# Shaping a minibinder for the chaperone TorD

A protein surface that mixes oily side chains, polar groups and exposed backbone sets a binder a difficult problem: it must cover hydrophobic patches while replacing the hydrogen bonds that polar atoms lose when water leaves. Here that surface belongs to the molecular chaperone TorD from Bryobacterales, possibly a single domain of it, and the binder is a 71-residue miniprotein.

Target sequence: MIGSMDQRQLLARQATLLGQAFLVADPRRLAPPDDPGDPESPHAALCDEILLAQGAPEPAEIEYTRLFLSPDGAPCSPWQSTYDPEPRLMGPAHHSALDWYRRYGAEPSTANEPADHLGLLLLFFAQLLANDEDRQTIQQFRAQHLDWSVTLLEKMKAEARHPLHLALARATLSLLTALASEA

Starting binder sequence: MKSYLITAKSEEELFEKIKKILKERFGIDVESEEELKEALRKMSESGLVLTLMLFKSKNGEKVSATITFLD

Computed backbone of the complex, before any changes:
């Protein structure tokens, strides 16, 4: 699936939108593509839900905060290290992500997020794909820094009260499935 | 509003591509990489740039940026 350059560019654009959707609460700040491809795909459904939410953004903003940012314990923590056997912010997964970014000279402008935020991981992964990095590198990053998110994404499917975040979870799971089939 | 995933064979080529976008969409002229970075930072602070991540390929052949601009 990710053997062709065109397929990698498609997946890179999908991963970019997913990463942005995990990083911002306001759907008006998201830019789904004019042509999302297969209209029955989870990616196309996410694009539709983003456009719908842009017309009435406050419920989506409130739900984002509840799911990911609640100060009393968000049900869907977006930081990989909170899913480790000994969960804590800025744990080993955070340092591993920083090491990956440093190897590629990467510096996200959303600088206040810990490096293991799923949104940042997806933006970085999109760039691995877009720059045609070798298959072993892509699969190593997927295994180390993306596969954990299945736990988060299943929690999102169970907890989401807004169709945007349900669609986001489904589209992200679809991307991971496509990547796993290339292993 | 437009999202860009921009690739180039060098940082200079990437800079020229981003510089062209700033000129064409926002009328912003920058002459150096330092001026470009400062312009993007100010645009981010004012809400005109949503996301920015720079990247240098480890195979040595490419650089890229992910940028979303708001209108």
């Amino acid at each position: 699936m990710i053997g062709s350059m065109d397929q990698r560019q498609l997946l890179a654009r999908q991963a970019t939108l997913l990463g942005q959707a995990f990083l911002v609460a306001d759907p008006r700040r998201l830019a789904p593509p004019d042509d999302p491809g297969d209209p029955e795909s989870p990616h196309a459904a996410l694009c539709d839900e983003i456009l719908l939410a842009q017309g009435a953004p406050e419920p989506a903003e409130i739900e984002y905060t509840r799911l990911f940012l609640s100060p009393d314990g968000a049900p869907c923590s977006p930081w990989q290290s909170t899913y480790d056997p000994e969960p804590r912010l800025m744990g080993p997964a955070h340092h591993s992500a920083l090491d990956w970014y440093r190897r590629y000279g990467a510096e996200p402008s959303t600088a206040n997020e810990p490096a293991d935020h799923l949104g940042l991981l997806l933006l970085f992964f999109a760039q691995l794909l877009a720059n045609d990095e070798d298959r072993q590198t892509i699969q190593q990053f997927r295994a180390q820094h993306l596969d954990w998110s299945v736990t988060l994404l299943e929690k999102m499917k169970a907890e989401a009260r807004h169709p945007l975040h349900l669609a986001l979870a489904r589209a992200t799971l679809s991307l991971l499935t496509a990547l796993a089939s290339e292993a | 509003m437009k999202s860009y995933l921009i690739t180039a064979k060098s940082e200079e080529e990437l800079f020229e591509k981003i510089k062209k976008i700033l000129k064409e969409r926002f009328g912003i002229d920058v002459e150096s990489e330092e001026e470009l970075k400062e312009a993007l930072r100010k645009m981010s602070e004012s809400g005109l740039v949503l996301t920015l991540m720079l990247f240098k390929s480890k195979n040595g052949e490419k650089v890229s940026a992910t940028i979303t601009f708001l209108d």

All structures and outcomes below are a model's predictions, and none has been checked by experiment. Each design is built on the running best and compared with it.

## 1. K56L

What happens when leucine replaces Lys56 in the binder's second strand?

Prediction: K56L ranks worse, so the starting sequence remains the running best. The mutation removes a positive charge, but the model cannot place either binder reliably on the target, leaving no contacts to explain the result.

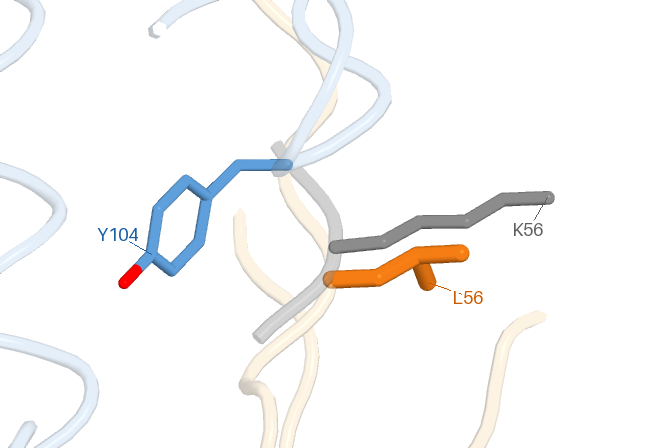
K56L with target Tyr104, showing the old side chain in gray, the new one in orange and the target residue in blue. These views use one predicted model apiece and draw its polar contacts as dashes; some don't hold up in repeat predictions, and the text doesn't count them.

## 2. S3N

How does the binder fare with asparagine in place of its loop residue Ser3?

Prediction: S3N is more likely to bind, by the model, and becomes the running best. The starting design has no dependable placement, and binder Asn3 makes no consistent target contact, so the reason is unclear.

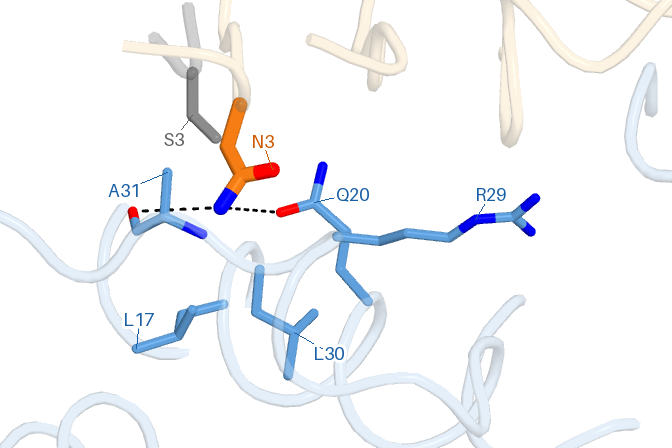
S3N with target Leu17, Gln20, Arg29, Leu30 and Ala31.

## 3. L54F

What does phenylalanine do in place of Leu54 in the binder's second strand?

Prediction: With L54F, predicted affinity rises, and the mutation is carried forward. Leucine only grazes target Gly105, Ala106 and Gln127; phenylalanine grazes those and Tyr104. Such faint contacts hardly explain the gain.

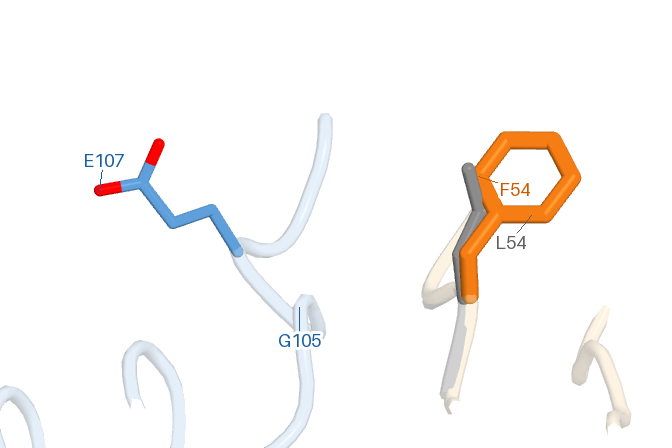
L54F with target Gly105 and Glu107.

## 4. K58H

What follows from changing the binder's loop residue Lys58 to histidine?

Prediction: K58H ranks about the same, and the running best is unchanged. Both residues rest against target Arg103 and Tyr104 and hydrogen-bond through their backbone to Glu133. Histidine adds a hydrogen bond to the Arg103 backbone, and binder Lys62 gains one to the backbone of target Asn131. Lost packing by binder Lys2 and Tyr4 may offset these gains.

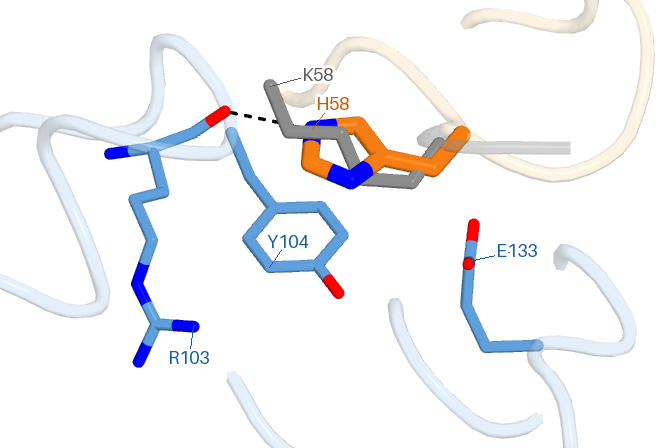
K58H with target Arg103, Tyr104 and Glu133.

## 5. L52F and F55V

What if binder Leu52 becomes phenylalanine while Phe55, in the same strand, becomes valine?

Prediction: The pair ranks far worse and is dropped. Binder position 52 keeps its packing and backbone pairing with target Ser109. Binder Phe55, however, spans target Tyr104, Phe124, Gln127, Leu128, Asn131 and Glu133, whereas valine reaches only Phe124 and Gln127. Losing the broad ring is a plausible cause, although neither mutation is tested alone.

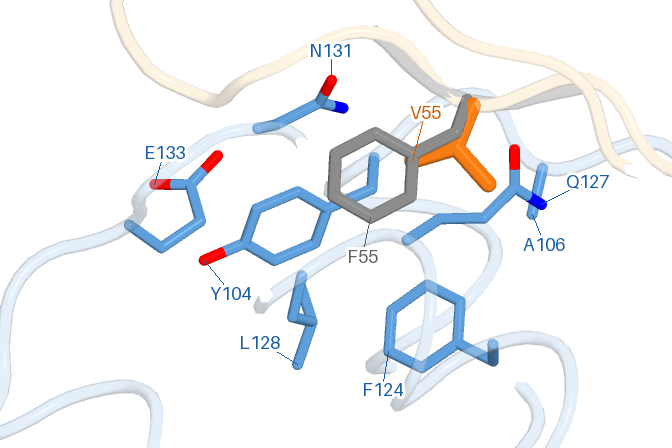
F55V with target residues including Tyr104, Phe124, Gln127 and Leu128.

## 6. L50D and M53S

How does the binder respond to aspartate at Leu50 and serine at Met53, both in its second strand?

Prediction: Predicted affinity falls steeply, and neither mutation is kept. Binder Asp50 forms a salt bridge with target Arg29, which leucine only brushes. Binder Ser53 hydrogen-bonds to target Gln127 but gives up methionine's packing against Ala106, Leu120, Leu123 and Phe124. The polar gains probably cannot repay uncovering that hydrophobic patch, though the two mutations' effects cannot be separated.

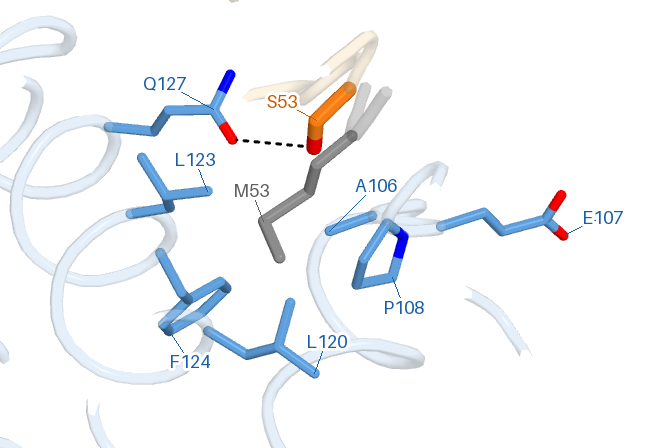
M53S with target residues including Ala106, Leu120, Leu123, Phe124 and Gln127.

## 7. T51A

What is the effect of alanine at Thr51 in the binder's second strand?

Prediction: By the model, T51A is less likely to bind, so threonine stays. Threonine sits against target Thr110, while alanine only skims Leu23, Thr110 and Leu123. The branched side chain may fill this space better, and it also tends to favor strands.

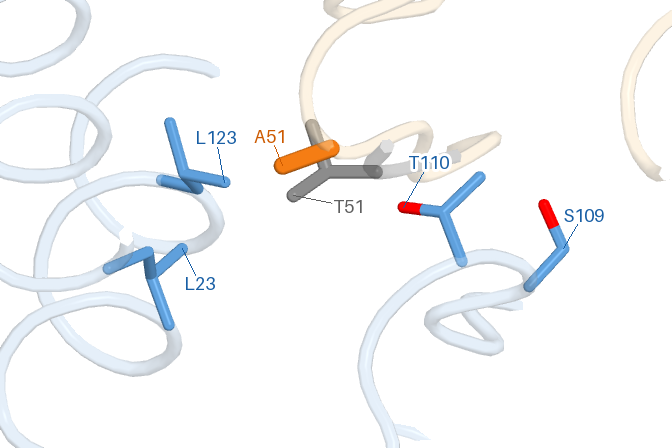
T51A with target Leu23, Ser109, Thr110 and Leu123.

## 8. V63I

What happens when Val63 in the binder's third strand becomes isoleucine?

Prediction: V63I ranks far worse and is set aside. Either side chain makes only glancing contact with target Asn131, which does not explain the drop. Elsewhere, binder Tyr4 loses its packing on target Gln20 and Ala31, and binder Met53 loses target Leu120. The extra bulk may shift how the binder sits.

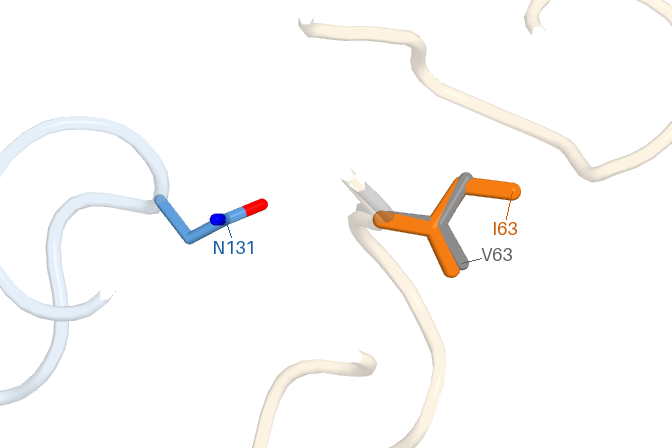
V63I with target Asn131.

## 9. F54Y

Does it matter if binder Phe54 gains a hydroxyl and becomes tyrosine?

Prediction: F54Y leaves predicted affinity about level, and the running best keeps phenylalanine. Both rings lightly touch target Gly105, Ala106 and Gln127. The faint contact with target Tyr104 disappears, and the hydroxyl finds no hydrogen-bond partner on the target.

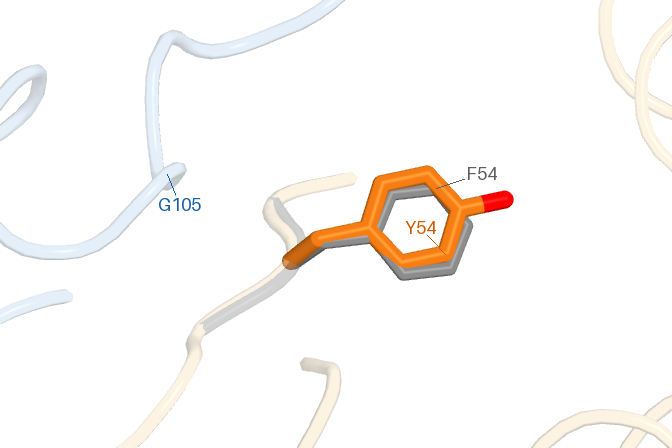
F54Y with target Gly105.

## 10. T7S

How does serine compare with Thr7 in the binder's first strand?

Prediction: The T7S design ranks worse and is not kept. Threonine's light touch on target Ala130 vanishes. Binder Lys2 and Tyr4 also lose packing, while binder Met1, Asn3 and Thr51 gain contacts. The contacts are mixed, but serine's weaker preference for strands may contribute.

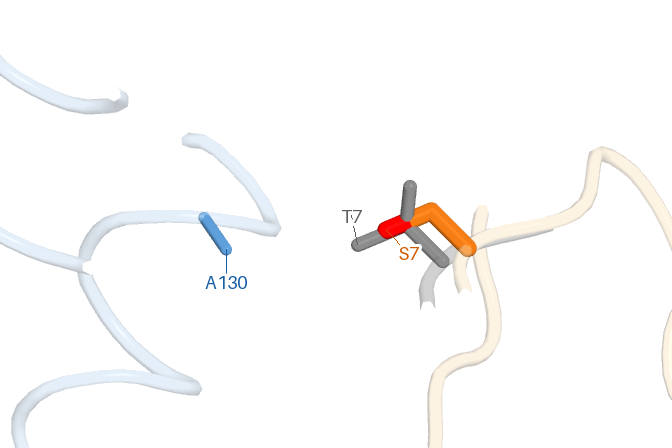
T7S with target Ala130.

## 11. L70G

What if glycine replaces Leu70, in the loop at the binder's C-terminus?

Prediction: L70G ranks far better and becomes the running best. Leucine's packing against target Arg29 gives way to a hydrogen bond from the glycine backbone to the same residue. The binder backbone gains further hydrogen bonds, from Val63 to target Asn131 and from Ile67 to target Gln20. Glycine's small size and flexibility may let the third strand settle against these polar groups.

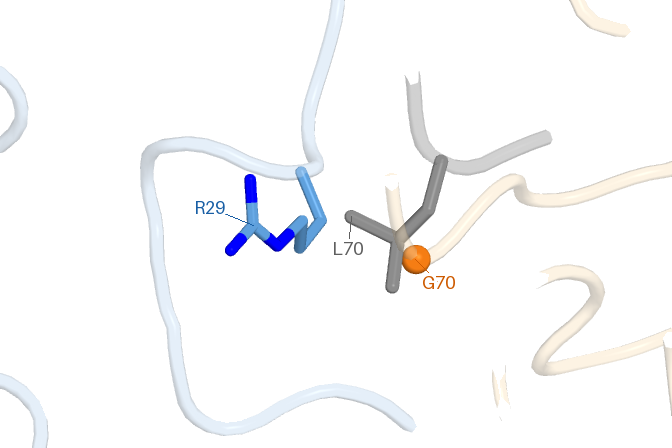
L70G with target Arg29.

## 12. K56E and K58H

What results when binder Lys56 becomes glutamate and Lys58 becomes histidine?

Prediction: Together they raise predicted affinity, and both are carried forward. Binder position 56 keeps its backbone pairing with target Tyr104. Binder His58 retains lysine's contacts and adds packing on target Arg103 and a hydrogen bond to its backbone. Among other shifts, binder Asn59 gains a hydrogen bond to target Asn131 as binder Val63 loses one.

Less positive charge might suit the neighborhood of target Arg103. Still, K58H alone is neutral in an earlier background and K56E is never tested alone, so the credit belongs to the pair.

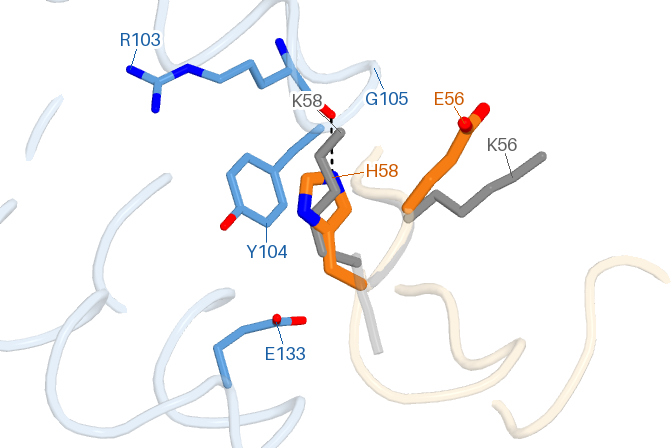
K56E and K58H with target Arg103, Tyr104, Gly105 and Glu133.

## 13. L50T

How does threonine perform in place of binder Leu50?

Prediction: L50T is far less likely to bind, by the model, and leucine stays. In the running best, leucine lies against target Val24 and Arg29. Threonine keeps the Arg29 packing and adds hydrogen bonds to Arg29 and, through its backbone, target Thr110, but it loses Val24. Binder Leu5, Thr51 and Thr66 also lose some contacts. Hydrogen bonds seem a poor substitute for hydrophobic fit here.

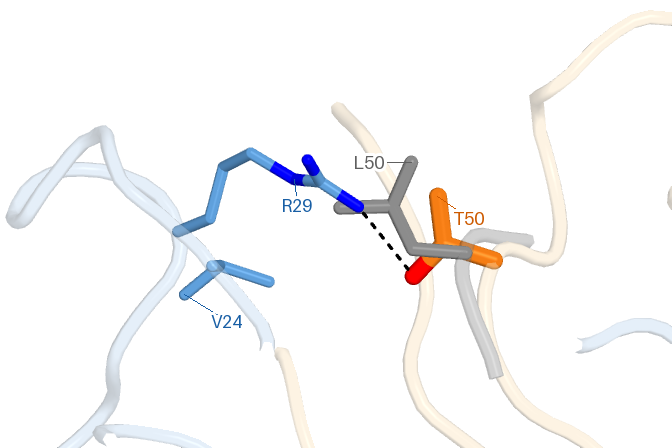
L50T with target Val24 and Arg29.

## 14. L50F

What does phenylalanine do in place of binder Leu50?

Prediction: Predicted affinity falls sharply with L50F, so the running best stands. The ring keeps the packing on target Val24 but loses Arg29, and binder Thr68 stops packing against target Gln20. Hydrophobicity alone appears insufficient, and leucine's shape may be what lets it reach both partners.

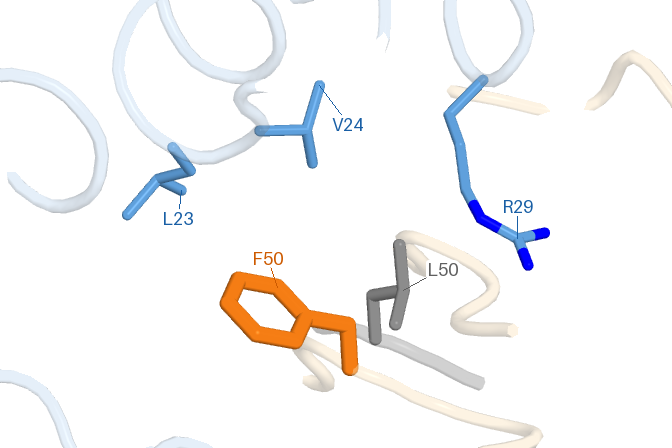
L50F with target Leu23, Val24 and Arg29.

## 15. F54M

What happens when methionine replaces binder Phe54?

Prediction: F54M ranks far worse and is discarded. Methionine grazes target Gly105, Ala106 and Gln127 as the ring does, plus Glu107. Farther away, binder Leu5 loses target Thr16, and binder Gly70 loses its hydrogen bond to target Arg29. Since leucine also trails phenylalanine while tyrosine matches it, an aromatic ring may support the binder's own structure.

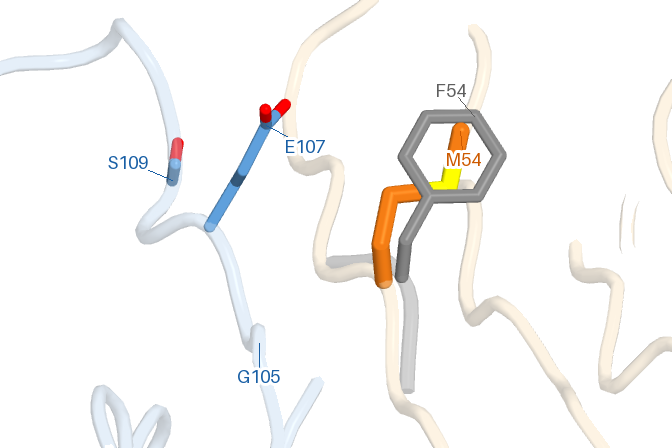
F54M with target Gly105, Glu107 and Ser109.

## The final design

The overall best is design 12, which carries S3N, L54F, K56E, K58H and L70G. It ranks far better than the start, and the model is confident of its interface.

Final binder sequence: MKNYLITAKSEEELFEKIKKILKERFGIDVESEEELKEALRKMSESGLVLTLMFFESHNGEKVSATITFGD

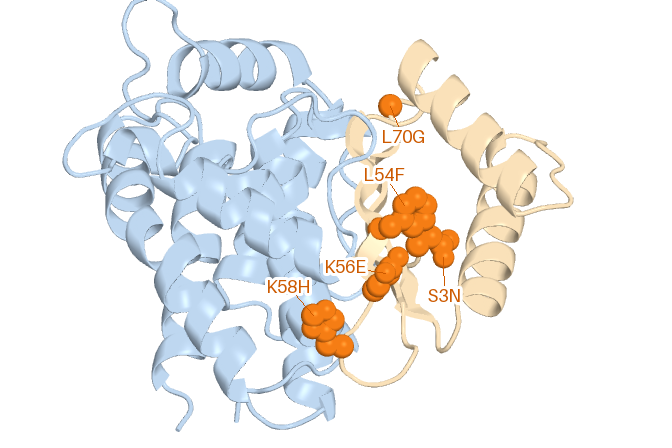
The final complex, with the target in pale blue, the binder in pale orange and the side chains that differ from the start as orange spheres.

## What this target wants from a binder

The predictions favor a second strand that pairs its backbone with the target's, joining binder Leu52 to target Ser109 and binder Glu56 to target Tyr104. Along it, they favor a long hydrophobic side chain at binder position 53, covering target Leu120, Leu123 and Phe124, and a broad ring at 55, against target Tyr104, Phe124 and Leu128; both inferences rest on paired mutations. Leucine is preferred at binder position 50, threonine at 51 and an aromatic residue at 54.

Around this core, the model favors polar contacts: the binder's 57–59 loop meets target Arg103 and Asn131 through Glu133, and its third strand hydrogen-bonds to target Gln20, Gln127 and Asn131. It also prefers binder Asn3, Glu56 together with His58, and especially Gly70, whose backbone reaches target Arg29.

The predictions argue against trading hydrophobic packing for isolated polar bonds, enlarging binder Leu50 or Val63, trimming Thr7 or Thr51, or removing the ring at 54. Even positions that scarcely meet the target can strongly affect predicted affinity.